The target is a bacterial DUF4258 domain-containing protein.

Target sequence: MERLFWTKHSEAKMSFYHLSKQRVQRVLHTPKRIEEGIAPNTIAIMQVAGSQKHPYEIWVMLQETKTRRKIISAWRYPGRTKPGQPLPEEILREIREVRI

Starting nanobody, numbered sequentially along the chain: AVQLQASGGGFVQPGGSLRLSCAASGFTFSTSLMGWFRQAPGKEREFVSYIYDRLDFTYYADSVKGRFTISRDNSKNTVYLQMNSLRAEDTATYYCAKARSLSTDYNTALVDYWGQGTQVTVSS

Structure prediction before any mutation:
Amino acid sequence: MERLFWTKHSEAKMSFYHLSKQRVQRVLHTPKRIEEGIAPNTIAIMQVAGSQKHPYEIWVMLQETKTRRKIISAWRYPGRTKPGQPLPEEILREIREVRI
Amino acid sequence: AVQLQASGGGFVQPGGSLRLSCAASGFTFSTSLMGWFRQAPGKEREFVSYIYDRLDFTYYADSVKGRFTISRDNSKNTVYLQMNSLRAEDTATYYCAKARSLSTDYNTALVDYWGQGTQVTVSS
Repeated sequence: MERLFWTKHSEAKMSFYHLSKQRVQRVLHTPKRIEEGIAPNTIAIMQVAGSQKHPYEIWVMLQETKTRRKIISAWRYPGRTKPGQPLPEEILREIREVRI
Repeated sequence: AVQLQASGGGFVQPGGSLRLSCAASGFTFSTSLMGWFRQAPGKEREFVSYIYDRLDFTYYADSVKGRFTISRDNSKNTVYLQMNSLRAEDTATYYCAKARSLSTDYNTALVDYWGQGTQVTVSS
């Protein structure tokens, strides 16, 4: 199993969005969606969360190497994104924000 | 330039087997989102299977589940589709695809690049 590393940026984002390491690890275990990132060897993954009354998604950005997996960002997105559609601009800004 | 070259199609009797291969170049393969689609004449192109094995993210269309197996070999930059227990309704052109997005709702992928396709014909 690859060792997980948590960047300072990801820890700050998790604190802001009230996301535990355990919650983020659940997204890694059972992602609903995988999106290519912009920076090399990065992906964004998502898991559906909340309820019909209060829907949100939990998004996690990863950087993959041969021996390591870094959690480089994580956030909550209010609502539901549509599979097979271009991502909303709010999510695209989060993906671009972690370039390098 | 991105290239996806599918091969391994042919004529086969019902109940038979074929193994399709898709040789890929022009992008970083080991972290890529890959899949297979198929299209019969006069019909819409449909999802068959996806793979992103670093997260155990592998899915199959219900119509092929249990009969088809997707795999990849990163040392050869190749994706495979092993097709067993073939049926007449599996007759189609099979396309290898590199996707930007994969989801558990397998009909909702965003595909960046399509291969040329390889014909599979299942007939008695």

All structures and effects on binding described here come from computation, not from experiment.

## Variant 1: Y52F, L55F, L102N

In the binder's CDR2, Y52 rests against target I34 and I43, and L55 against target R69. In CDR3, L102 shares a backbone hydrogen bond with target I34.

With these swaps, predicted binding deteriorates sharply versus the starting design, which remains the baseline. No reliable pose emerges, so contacts cannot show which swap is responsible.

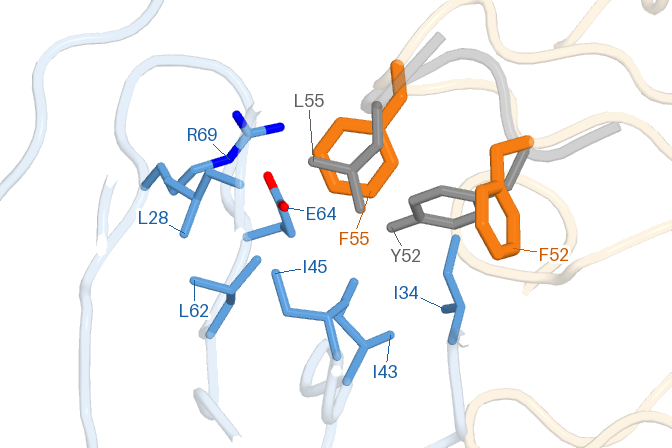
L55F and Y52F laid onto the earlier pose near target L28, I34, I43 and R69, with old side chains gray, new ones orange and target residues blue. Throughout, dashed lines are the polar contacts of just the one model drawn; the description keeps to bonds found in a majority of the models.

## Variant 2: L102I, D105E, N107S

Binder L102 pairs its backbone with target I34, while its CDR3 neighbors D105 and N107 have no stable partner.

The predicted effect is favorable, and all three swaps enter the baseline. I102 keeps the backbone bond and packs against target I34. E105 forms a salt bridge with target K32 and lies against P83, while S107 grazes target G84. Branched isoleucine may suit the strand-like pairing, and the longer glutamate may reach K32 more comfortably, but their contributions cannot be separated.

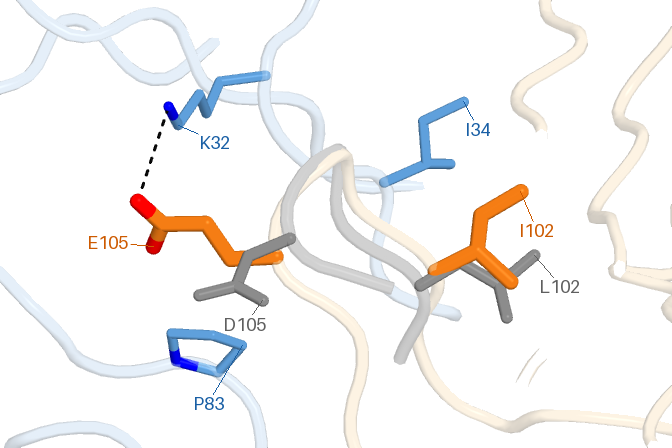
L102I and D105E beside target K32, I34 and P83.

## Variant 3: L33Q

Binder L33, in CDR1, lies across the target strand at I34, E35 and E36.

Under L33Q, modelled binding is much worse, so leucine stays. Glutamine retains only I34, and binder Y52 loses its own contact with that residue, although some contacts appear elsewhere. A polar amide is probably a poor cover for this hydrophobic spot, since burying it costs hydrogen bonds to water.

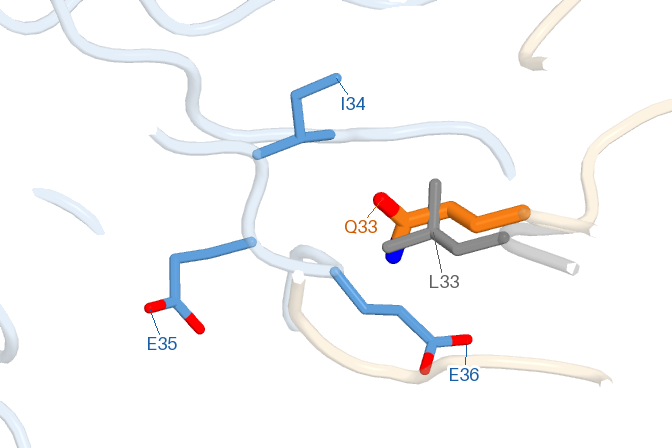
L33Q beside target I34, E35 and E36.

## Variant 4: Y106P

Binder Y106 sits in CDR3 and makes no lasting contact with the target.

With proline here, computed binding improves over the baseline, and the swap is kept. P106 has no lasting contact either, so contacts do not explain the gain. Proline restricts the backbone and may help hold the loop in its bound shape.

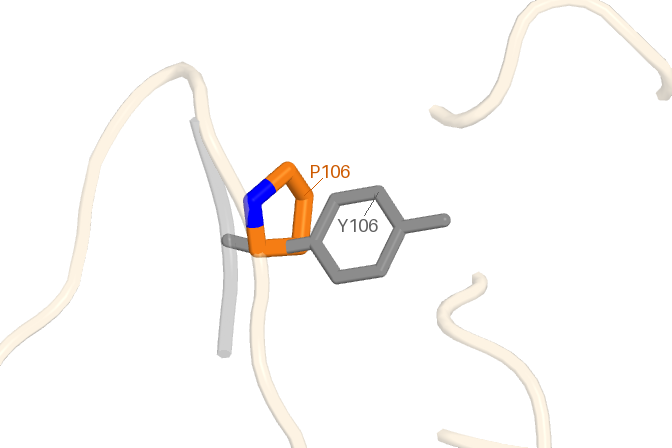
Y106P, with no target residue near enough to be drawn.

## Variant 5: L55Q, R100K

Binder L55 nestles among target L28, I34, I45, L62 and R69. In CDR3, R100 makes a backbone hydrogen bond with target E36.

The predicted effect is strongly unfavorable, and the baseline stands. K100 preserves the backbone bond, but Q55 has no stable contact, and neighboring R54 loses its salt bridges to target E2 and E64. Binder D53 now pairs with target R69 while sitting close to the like-charged E64. Removing leucine from a largely hydrophobic patch is the likelier cause, though R100K may contribute.

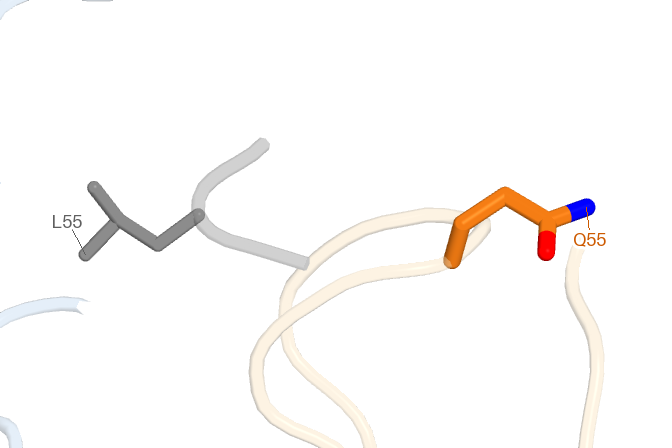
L55Q with the old binder laid onto the new pose and no target residue near enough to be drawn.

## Variant 6: L33D, L110K

Binder L33 covers target I34, E35 and E36, and L110 in CDR3 leans on target P83.

Under these swaps, binding is expected to be far worse, and neither is kept. There is no trustworthy pose to inspect. Aspartate would put a negative charge beside the target's glutamates and remove hydrophobic cover, which fits the L33Q result, but the lysine's share is unknown.

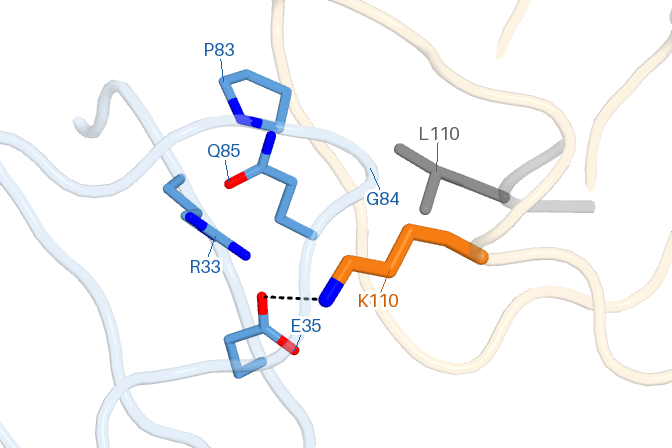
L110K with target R33, E35, P83, G84 and Q85.

## Variant 7: T28I, S101N, D112E

Binder T28, in CDR1, only brushes target N41. In CDR3, S101 hydrogen-bonds to target E35, and D112 sits near the like-charged target E36.

Predicted binding deteriorates versus the baseline, so the swaps are dropped. N101 lies against target R33 and E35 without the hydrogen bond, E112 still faces a negative charge, and I28 has no steady partner. Binder Y52 also loses a hydrogen bond to target E64. The missing bonds may explain the decline, but no swap is isolated.

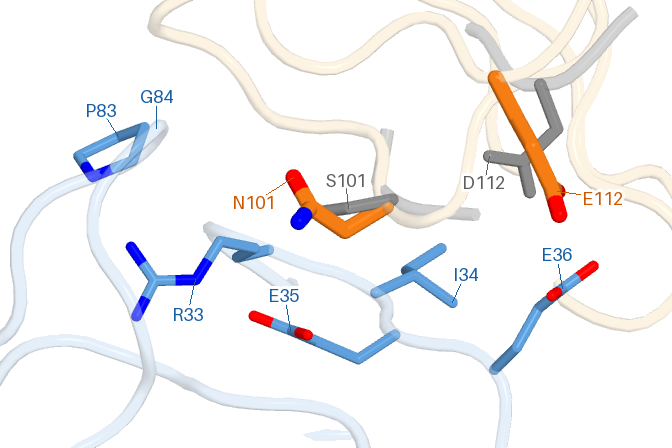
S101N and D112E near target R33, E35 and E36.

## Variant 8: S101T, S103F, T104N

These CDR3 residues follow the target strand. Binder S101 hydrogen-bonds to target E35, S103 touches target R33, and T104 bonds to target K32, partly backbone to backbone.

The computed effect is highly unfavorable, and the baseline is unchanged. Yet those contacts survive, and F103 also reaches target P83. Elsewhere, binder L33, Y52 and L55 lose contacts with target E35, E64 and L62, respectively. Local contacts do not explain so large a drop, though the added bulk may shift how the binder sits.

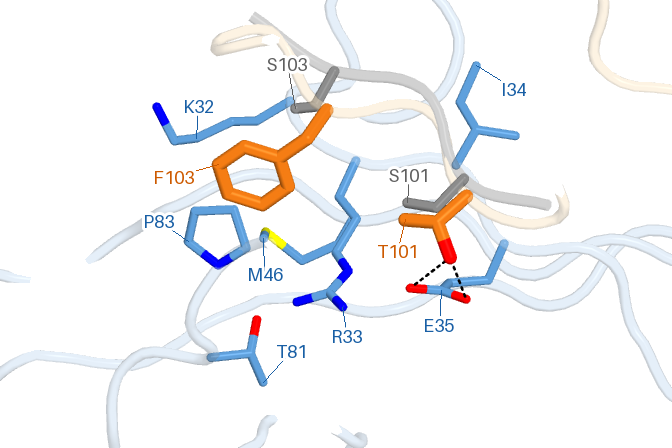
S101T and S103F near target R33, E35 and P83.

## Variant 9: F57L

Binder F57, in CDR2, spans target P31 and I34.

Under F57L, predicted binding is worse, and phenylalanine stays. Leucine still reaches P31 but no longer I34, and binder Y52 and R54 lose hydrogen bonds while CDR3 gains others. The broad aromatic ring probably fills a space that the smaller side chain cannot.

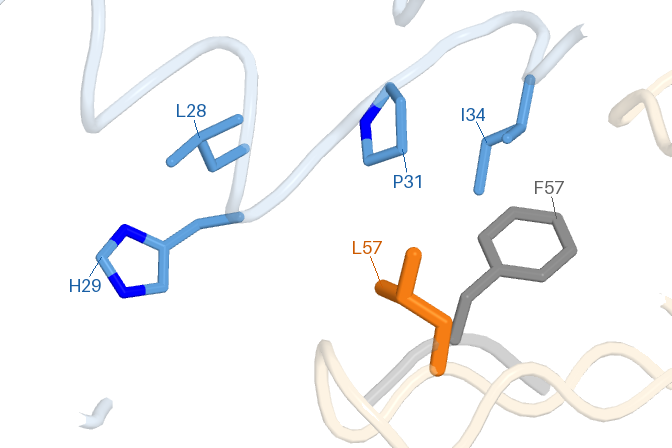
F57L with target L28, H29, P31 and I34.

## Variant 10: T31F

Binder T31, in CDR1, makes only glancing contact with target N41, I43 and E64.

Modelled binding holds steady versus the baseline, and the swap is not adopted. F31 does settle against target N41, E64 and T65. These residues are polar, however, so covering them with a hydrophobic ring may earn little.

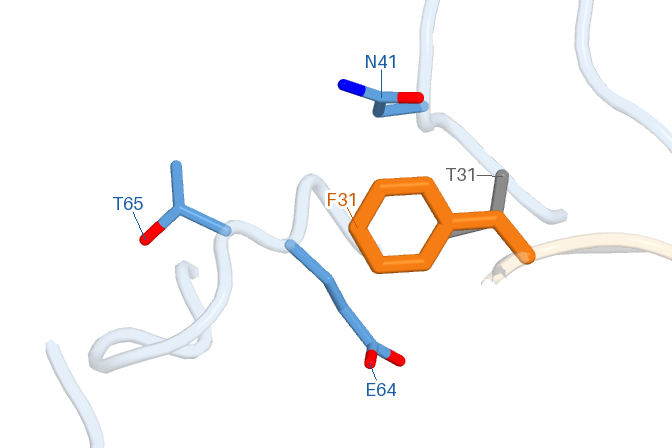
T31F beside target N41, E64 and T65.

## Variant 11: R54K

Binder R54, in CDR2, forms salt bridges with target E2 and E64 and a hydrogen bond to the backbone of T65. Its own backbone bonds to target R69, whose positive charge lies close by.

The predicted effect is neutral, and arginine remains. Lysine keeps the backbone bond and packs against E64, but the salt bridges and the T65 bond disappear. Those interactions may be worth little, or their loss may be offset by less repulsion from R69.

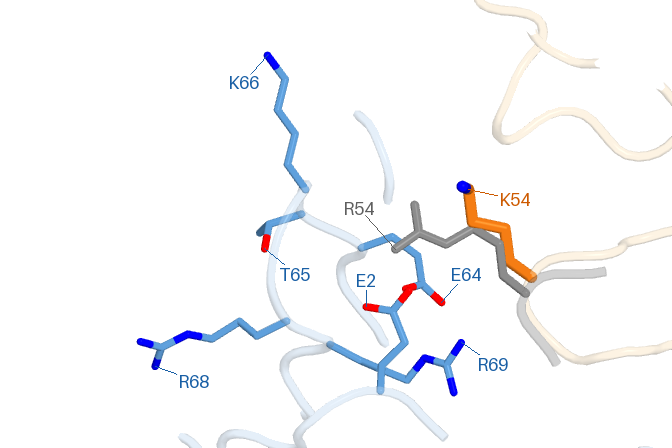
R54K near target E2, E64, T65 and R69.

## Variant 12: L110S, V111I

In CDR3, binder L110 rests on target P83, while V111 has no regular contact.

Under this pair, computed binding is better, and both swaps join the baseline. S110 hydrogen-bonds to the backbone of target G84, and binder A109 now packs against G84 too. A small hydroxyl side chain may let the loops fit together more closely. I111 has no regular contact, though it could help indirectly.

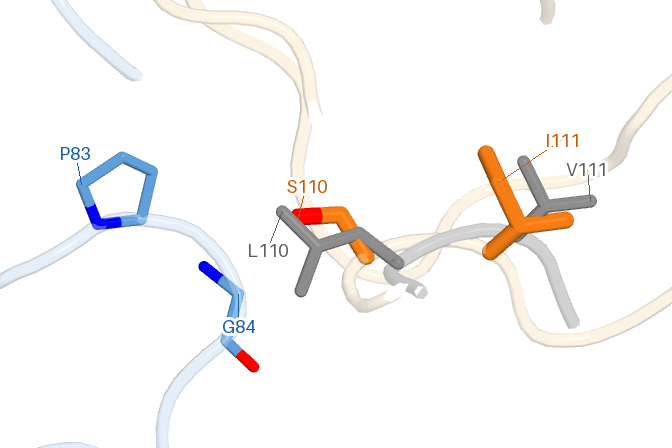
L110S and V111I with target P83 and G84.

## Variant 13: R54K, K98D

Binder R54 bridges to target E2 and E64, and K98 in CDR3 forms a salt bridge with target E36.

Predicted binding deteriorates steeply versus the baseline, and the pair is discarded. The binder takes a different pose, in which K54 pairs with target E36 and D98 has no stable partner. Since R54K alone changes little on the previous baseline, suspicion falls on the charge reversal, which would turn attraction to E36 into repulsion.

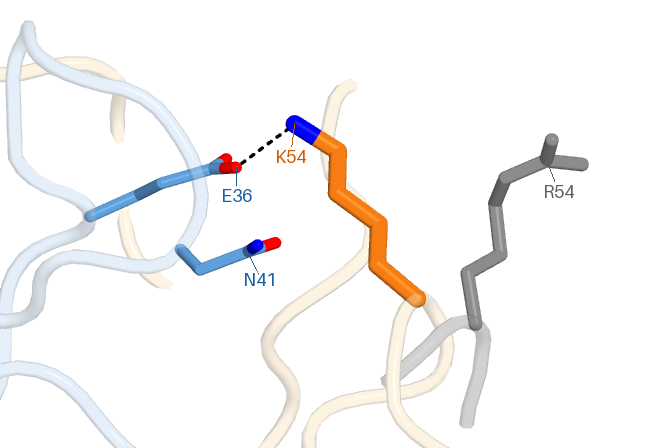
R54K near target E36 and N41, with the old binder laid onto the new pose.

## Variant 14: R54H

Binder R54 reaches target E2, E64 and T65 through its side chain, and bonds to target R69 through its backbone.

The modelled effect is neutral, so the baseline stays. Histidine keeps only the backbone bond. As with lysine, this suggests that arginine's side-chain contacts bring little net benefit.

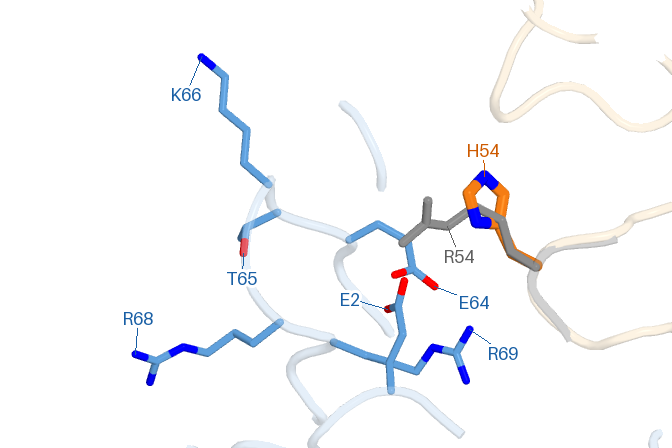
R54H near target E2, E64, T65 and R69.

## Variant 15: R54G, I102L, E105D

Glycine removes the side chain that binder R54 extends toward target E2, E64 and T65. The other swaps restore starting residues at I102, which lies against target I34, and E105, which packs and pairs with target K32.

Under these swaps, predicted binding is worse, and none is kept. G54 retains the backbone bond to target R69, and L102 still bonds and packs with I34. D105 keeps the salt bridge but loses the packing, and binder L33, L55 and S103 also shed contacts. A looser CDR3 fit would agree with variant 2, but glycine's flexibility could matter too.

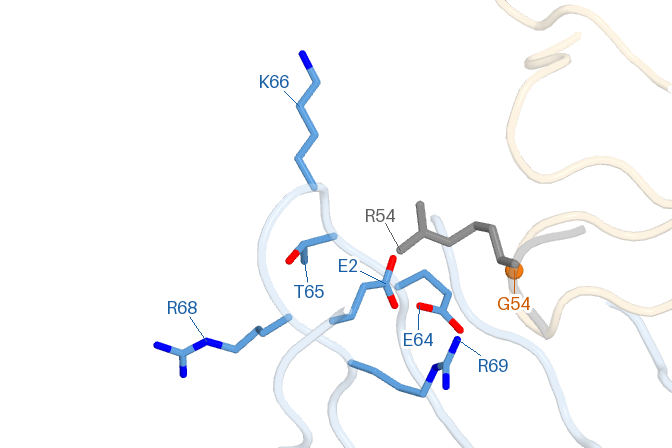
R54G near target E2, E64, T65 and R69.

## Variant 16: R54K

Lysine again replaces binder R54, the partner of target E2, E64 and T65, now as a lone swap on the baseline carrying S110 and I111.

Computed binding holds steady, and arginine is retained. K54 keeps just the backbone bond to target R69. Because this baseline tolerates lysine, the large loss in variant 13 points to K98D, at least in combination with K54.

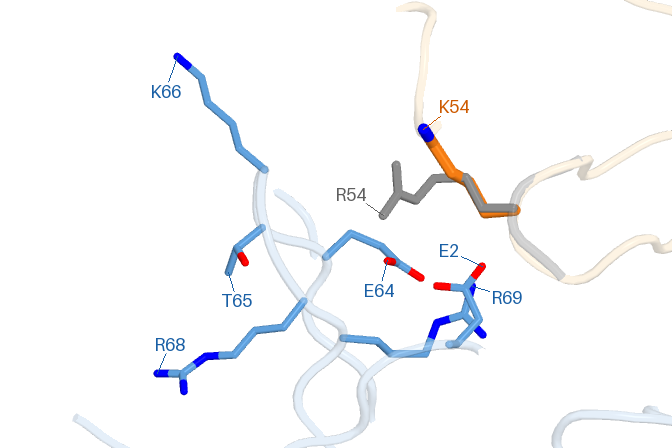
R54K with target E2, E64, T65 and R69.

## What the predictions favor

The best design carries L102I, D105E, Y106P, N107S, L110S and V111I, all in CDR3. It is predicted to bind far better than the start, with a confidently modelled interface.

Final sequence: AVQLQASGGGFVQPGGSLRLSCAASGFTFSTSLMGWFRQAPGKEREFVSYIYDRLDFTYYADSVKGRFTISRDNSKNTVYLQMNSLRAEDTATYYCAKARSISTEPSTASIDYWGQGTQVTVSS

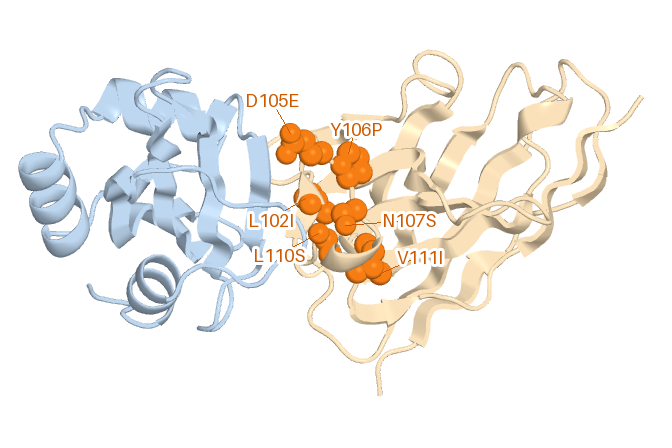
The whole final complex, with the target pale blue, the binder pale orange and side chains that differ from the start as orange spheres.

The predictions favor hydrophobic cover around target I34 and the nearby L28, I45 and L62. Single swaps support leucine at binder position 33 and phenylalanine at 57, while the case for leucine at 55 rests on combined swaps. Binder Y52 adds to this surface but is never tested alone.

Along the target strand from K32 to E36, the models favor backbone pairing by binder residues 100, 102 and 104. Around that pairing, the best design offers K98 to target E36, a small hydroxyl at 101 to E35, isoleucine at 102 to I34 and glutamate at 105 to K32. Proline at 106 improves predicted binding without steady contact, and serine at 110, introduced together with I111, bonds to target G84.

Binder position 54 accepts arginine, lysine or histidine about equally, and an aromatic ring at 31 brings no clear gain. The predictions argue against polar or charged residues at 33, a smaller side chain at 57 and an acid at 98. Less certainly, they also disfavor a polar residue at 55 and added bulk across 101, 103 and 104.